Target, a YdeI/OmpD-associated family protein from Pedobacter: MPEYFLDALKQDPEAMATFQNFSVSNKKEYVFWLEEAKTEATKLKRLETSIDWLAEGKTRMWKYKK

Starting antibody Fv, heavy and light variable domains: VH: QVHLVQSGAEVKKPGASVKVSCKASGYTSTSYYIHWVRQAPGQRLEWMGWIRPGTGGTRYSQKFQDRVTITRDTSASTAYMELSSLRSEDTAVYYCALYVNGALAGRFGIWGQGTMVTVSS VL: DIVMTQSPDSLAVSLGERATINCKSSQNLLYSTFNKNLLAWYQQKPGQPPKLLFYWASTRASGVPDRFSGSGSGTDFTLTISSLQAEDVAVYYCHQTRYFPSTFGGGTKVEIK

Structure prediction before any mutation:
């Protein structure tokens, strides 16, 4: 669990609650996506997007599920 | 272009409540936050809390959490801040501010014009 | 809560001269993963809301004149006005958003000498 992700989650109780209630698999999908970022700018954008999606109750793959 | 327009000045007695509105026009993305910040005469700015209009989620400063309630009406693109059990030290200008570019951006780029709330006996 | 200490409380500067405003945080504001200091500067004129000048310590907000600069990292930050103009008379505030709750400095009033 990266500290920068934990720090961002602590700022948004709805996003934190969603993440805490996710399965290990759903949690890992977010963490891997953040850690895969090649640049700091991309990582920050993914982090902001992750917090928005988590606040909305969405998994990392919500728009790709078929 | 986003604008935040607040409701007019209020005069209240100790023990009453006040509800200030903040209407967002020009941009209504659900991915932003509306923050409330107050400033007593001659004092520093003091953060009170935020709401995410898209979900209605809120977070409050510990100092105000027992007396403040922040709500929204998404159909009107309006956020509200209600402060109860008013005291004379609550006399201040109350601002709403939009948090630009997500929770980690660390800045308030757009502010409402402010609402003067005067609490006197 | 993170204490933000500004110095001086007030500052009188001749037109065209340099004004320097300091802000010290009780905690390190660097978000190290992103190499960003979560510190902003605001200008406030009487009867007006605050106006954003800088975010991430040194990133200029839109429409802010080049005579303003923000610098510093960690716990020590500086706002500089290289050549003071009459319209720069205001109170200046620093603001941290690294730690909950966000907190403002006490302000520095800038006046013409």

The site is mostly helical, with target D12 in a loop. The heavy chain meets the stretch from target K10 to E14, while the light chain covers target Y4, D7, K43, L44 and L47. Numbering is sequential along each chain. All structures and outcomes here are computed predictions, not laboratory measurements. Each design is built on and compared with the template, the best sequence up to that point.

Light T33Y/F34D alters two CDR-L1 residues: T33 rests against target Y4, and F34 against target Y4, K43, L44 and L47. Predicted affinity falls below that of the template, and the variant cannot be placed reliably on the target. A carboxylate probably suits this largely nonpolar patch poorly, although the bulkier tyrosine may also contribute.

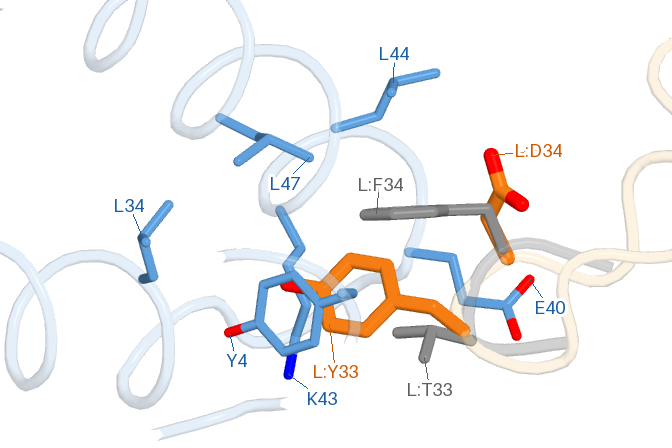
Light T33Y/F34D overlaid on the earlier pose near target Y4, K43, L44 and L47, with old side chains gray, new ones orange and target residues blue. The close-ups each come from a single predicted structure, whose polar contacts are dashed; the discussion ignores those that don't recur across predictions.

Heavy G102F adds an aromatic ring at a CDR-H3 position that has no persistent target contact. The predicted affinity is higher, and the mutation joins the template. F102 lies against target A8, Q11 and I51, while heavy L104 loses contact with target L47. The gain plausibly comes from burying surface that glycine cannot reach.

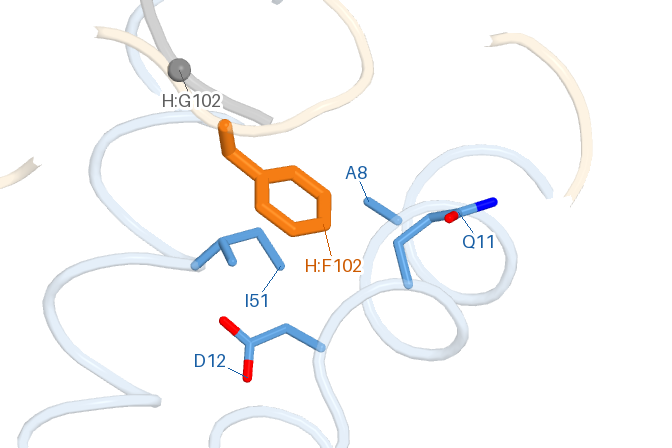
Heavy G102F with target A8, Q11, D12 and I51.

Heavy G57R with light F100I replaces a CDR-H2 glycine that grazes target E14 and a CDR-L3 phenylalanine that grazes target Q11. Modelled binding is far worse than that of the template. No dependable pose emerges, and such marginal contacts do not explain the loss. Either mutation might disturb the shape of its loop.

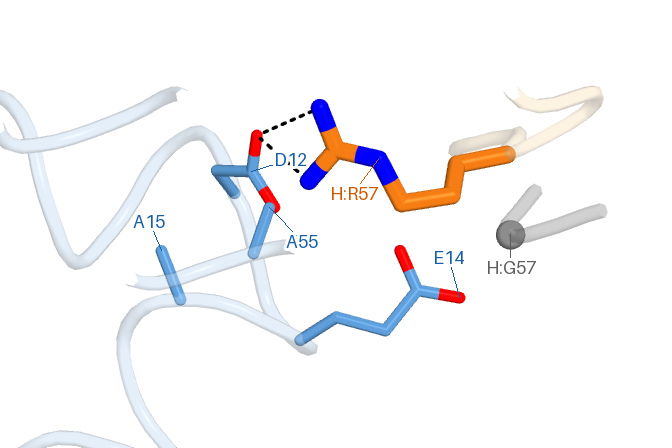
Heavy G57R with target D12, E14, A15 and A55.

Heavy T55L removes a CDR-H2 threonine that hydrogen bonds to target E14 and touches target E56. The variant is predicted to be a much weaker binder than the template. L55 makes no lasting contact, and heavy F102 leaves target A8. This acidic edge appears to prefer a small hydrogen-bond donor to a larger hydrocarbon.

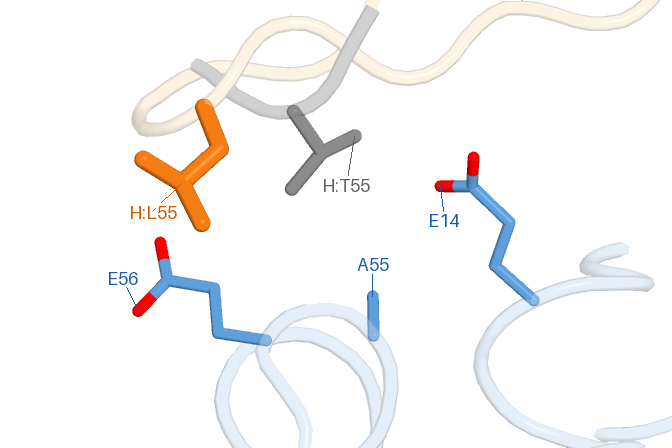
Heavy T55L with target E14, A55 and E56.

Light F34K places a flexible cation where the ring contacts target Y4, K43, L44 and L47. The computed outcome is a large loss, and the binding pose becomes uncertain. Lysine probably cannot reproduce the ring's broad nonpolar contact, and it may be repelled by target K43.

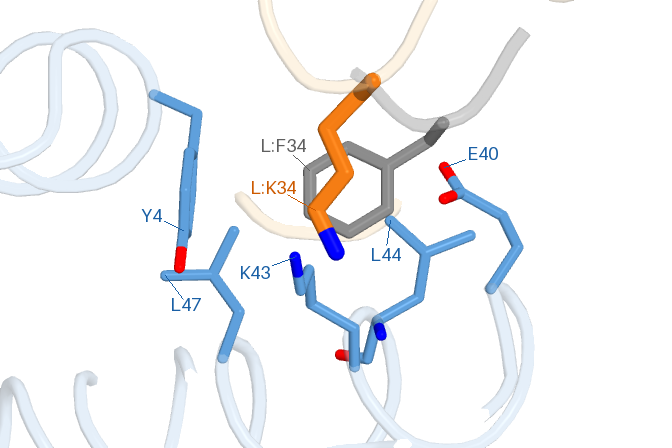
Light F34K with target Y4, E40, K43, L44 and L47.

Heavy W50F shrinks the CDR-H2 aromatic that lies against target D12 and P13. Predicted affinity stands far below that of the template. F50 no longer holds the target, and hydrogen bonds disappear between heavy Y33 and target D12, heavy T55 and target E14, and heavy R59 and the target K10 backbone. Heavy Y33 bonds to target D52 instead. The larger indole seems to position the target for these neighboring interactions.

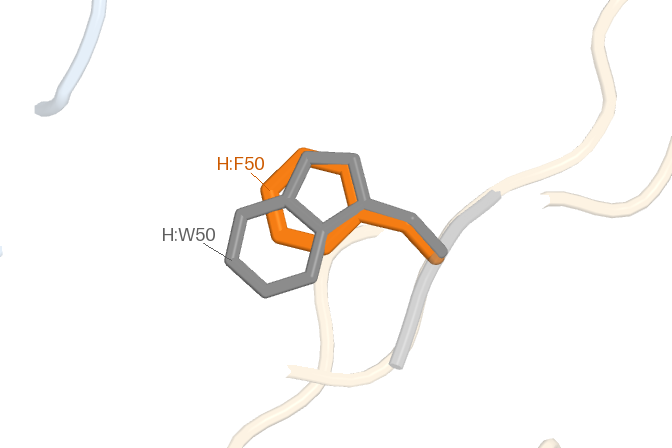
Heavy W50F, with the earlier binder overlaid on the new pose and no target residue near enough to draw.

Heavy R52L replaces the CDR-H2 arginine that forms salt bridges with target D12 and E14 and touches target A55. The expected affinity is much lower, and the complex has no well-defined arrangement. The likely cause is that leucine offers the carboxylates neither a countercharge nor hydrogen bonds.

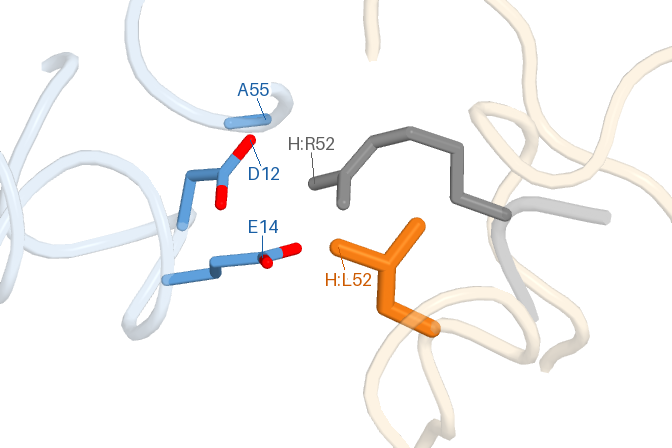
Heavy R52L with target D12, E14 and A55.

Heavy V100R/A103I enlarges two CDR-H3 residues, neither of which contacts the target consistently. Predicted binding is better than that of the template, and both mutations are carried forward. R100 lies along target E48 and forms a salt bridge with target D52, whereas I103 finds no regular partner. Charge pairing with this acidic helix face is a plausible explanation, but neither mutation is tested alone.

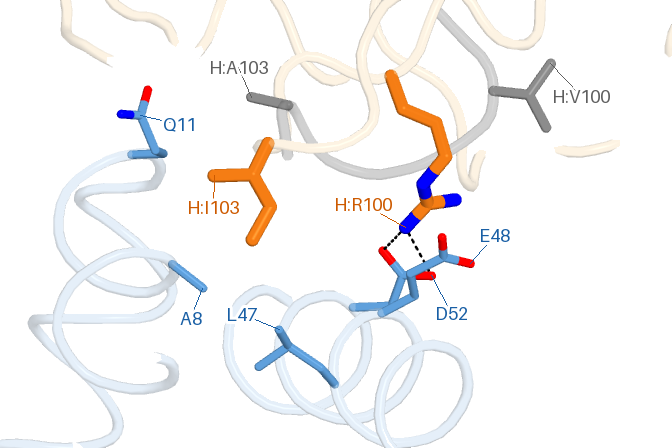
Heavy V100R/A103I, with the earlier binder overlaid on the new pose, near target A8, Q11, L47, E48 and D52.

Heavy R100H/N101R shifts the arginine one position along CDR-H3. In the template, R100 engages target E48 and D52, and N101 only brushes target Q11. The variant is predicted to be the weaker binder. H100 still touches target E48 and R101 takes over the salt bridge to target D52, but heavy L104 loses target E48. Keeping the charge pair is apparently insufficient, perhaps because its geometry matters.

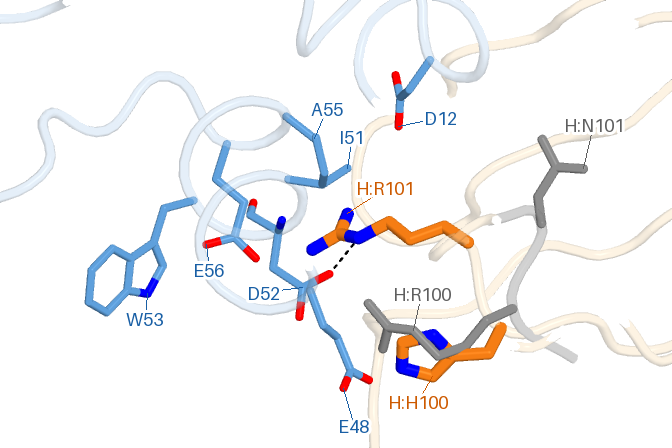
Heavy R100H/N101R with target D12, E48, I51, D52 and E56.

Light T97R introduces a long cation at a CDR-L3 position without a stable target contact. The modelled outcome is a loss. R97 also fails to engage the target, although heavy I103 gains contact with target Q11. These contacts do not account for the result.

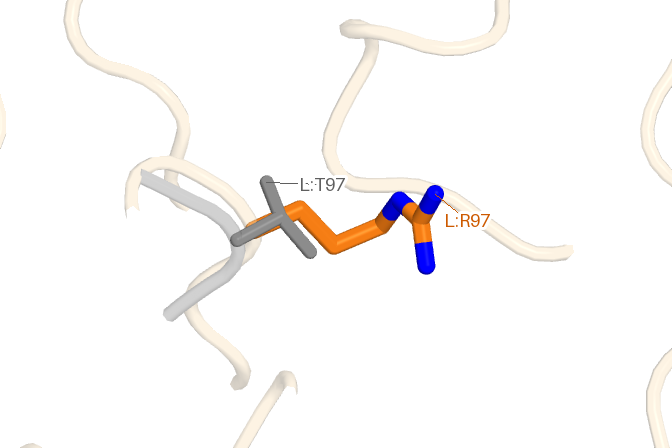
Light T97R, with no target residue near enough to draw.

Heavy W50R/F102K exchanges two aromatics for cations. W50 lies against target D12 and P13, while F102 has no consistent contact in the model of this template. Predicted affinity drops far below that of the template. R50 merely skims target Q11 through E14, K102 touches target E48, and the salt bridge from heavy R100 to target D52 is lost. Given the W50F result, removing the indole may be sufficient cause, though F102K could add to it.

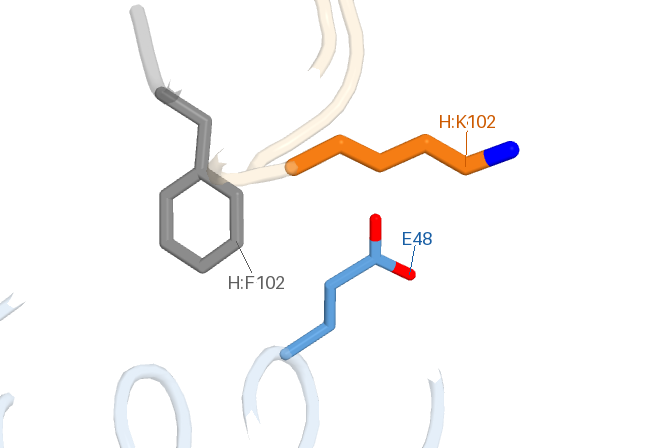
Heavy F102K, with the earlier binder overlaid on the new pose, beside target E48.

Heavy N101L makes a CDR-H3 residue nonpolar where asparagine only brushes target Q11. The computed affinity is higher, and the mutation enters the template. L101 now sits firmly against target Q11. Leucine probably covers the aliphatic part of the glutamine better, without the cost of desolvating an amide of its own.

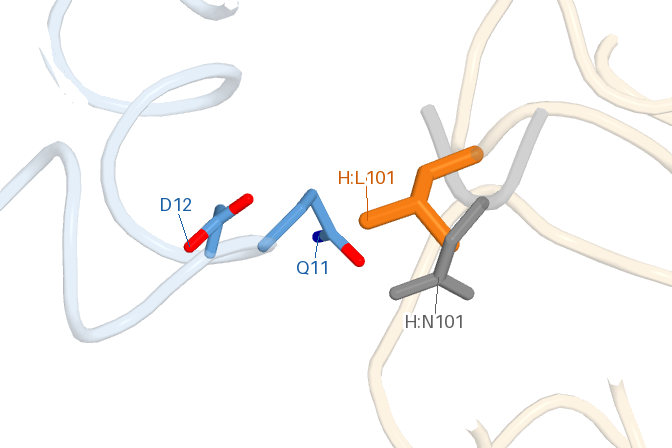
Heavy N101L with target Q11 and D12.

Heavy T28I with light F34I alters a CDR-H1 threonine that does not engage the target and the ring that contacts target Y4, K43, L44 and L47. Predicted binding is worse than that of the template. Heavy I28 remains unengaged, and light I34 only grazes target E40 and L44. Heavy R52 trades target E14 for target D52, and light R98 loses target D7. Although the mutations are not separated, the result suggests that light position 34 needs the ring's size and shape as well as its hydrophobicity.

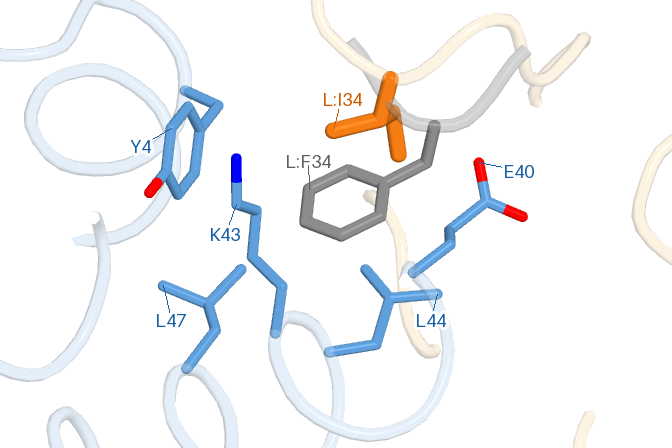
Light F34I with target Y4, E40, K43, L44 and L47.

Light R98S removes the CDR-L3 salt bridge to target D7. The variant is predicted to bind about as well as the template, and it is not carried forward. S98 makes only a glancing contact with target Q11, but light Y31 gains a hydrogen bond to target D7. That replacement may offset the lost charge pair.

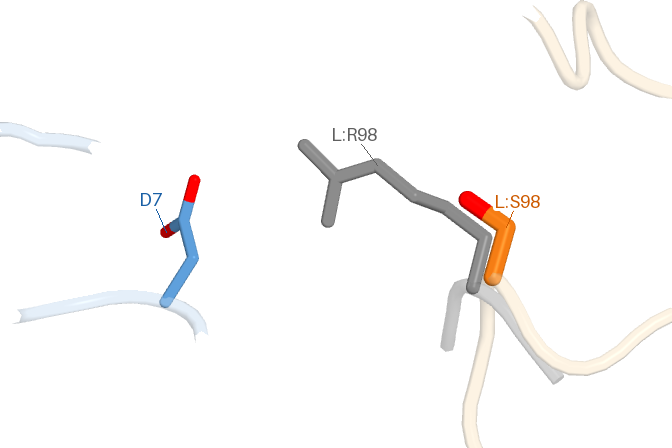
Light R98S with target D7.

Heavy F102L substitutes an aliphatic side chain for the ring that now contacts target D7, A8 and Q11. The computed outcome is essentially no change, and the template keeps phenylalanine. L102 retains target A8 and Q11 while losing target D7. Nonpolar bulk therefore seems to matter more here than aromaticity.

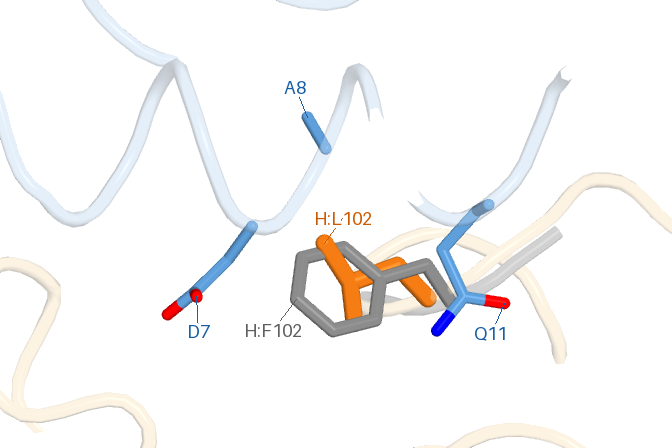
Heavy F102L with target D7, A8 and Q11.

Heavy R52S puts a short polar residue in place of the arginine that pairs with target D12 and E14 and touches target A55. Predicted affinity stands far below that of the template. S52 does not hold the target, heavy W50 loses target D12, and light R98 loses target D7. A new hydrogen bond from heavy S31 to target D52 does not compensate. Together with R52L, this suggests that the position requires arginine's reach and charge.

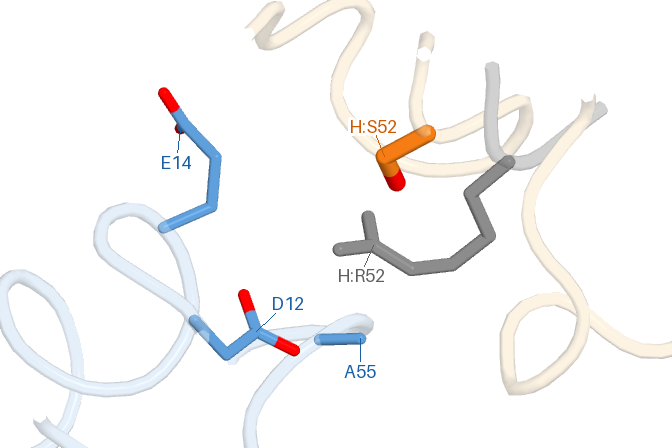
Heavy R52S with target D12, E14 and A55.

The best design overall carries heavy V100R/N101L/G102F/A103I, all in CDR-H3. It is predicted to bind far better than the starting antibody, and its interface is modelled with confidence. In this complex heavy R100 forms salt bridges with target E48 and D52, and heavy I103 contacts target L44.

Final sequence: VH: QVHLVQSGAEVKKPGASVKVSCKASGYTSTSYYIHWVRQAPGQRLEWMGWIRPGTGGTRYSQKFQDRVTITRDTSASTAYMELSSLRSEDTAVYYCALYRLFILAGRFGIWGQGTMVTVSS VL: DIVMTQSPDSLAVSLGERATINCKSSQNLLYSTFNKNLLAWYQQKPGQPPKLLFYWASTRASGVPDRFSGSGSGTDFTLTISSLQAEDVAVYYCHQTRYFPSTFGGGTKVEIK

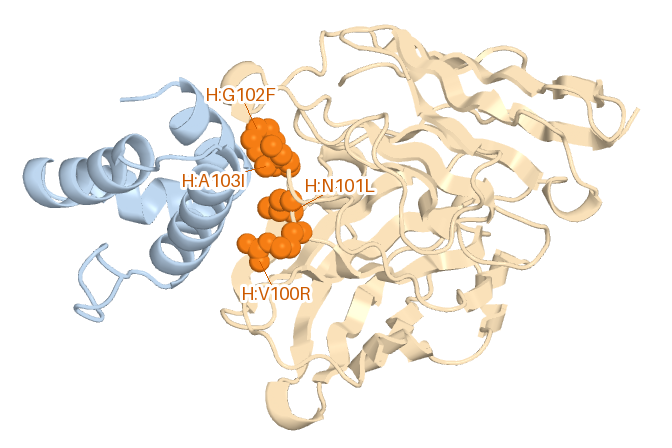
The whole final complex, with the target pale blue, the binder pale orange and side chains that differ from the start as orange spheres.

The predictions favor a binder that holds the target D12 to E14 stretch with three CDR-H2 residues: tryptophan at heavy 50 against target D12 and P13, arginine at heavy 52 between target D12 and E14, and a small hydroxyl side chain at heavy 55 for target E14. Heavy Y33 and R59 add hydrogen bonds there but are not varied. The patch formed by target Y4, K43, L44 and L47 is best served by phenylalanine at light 34.

In CDR-H3, the predictions favor leucine at heavy 101 against target Q11 and a bulky nonpolar residue, phenylalanine or leucine, at heavy 102 against target A8 and Q11. Arginine at heavy 100, facing target E48 and D52, is favored in combination with isoleucine at heavy 103. The salt bridge from light R98 to target D7 appears dispensable.

The changes to avoid are replacing heavy W50 or R52, making heavy 55 nonpolar, and putting a charged or smaller side chain at light 34. Positive charge is no general remedy despite the site's many acidic residues, since designs that introduce arginine at heavy 50, 57 or 101, or at light 97, are all predicted to bind more weakly.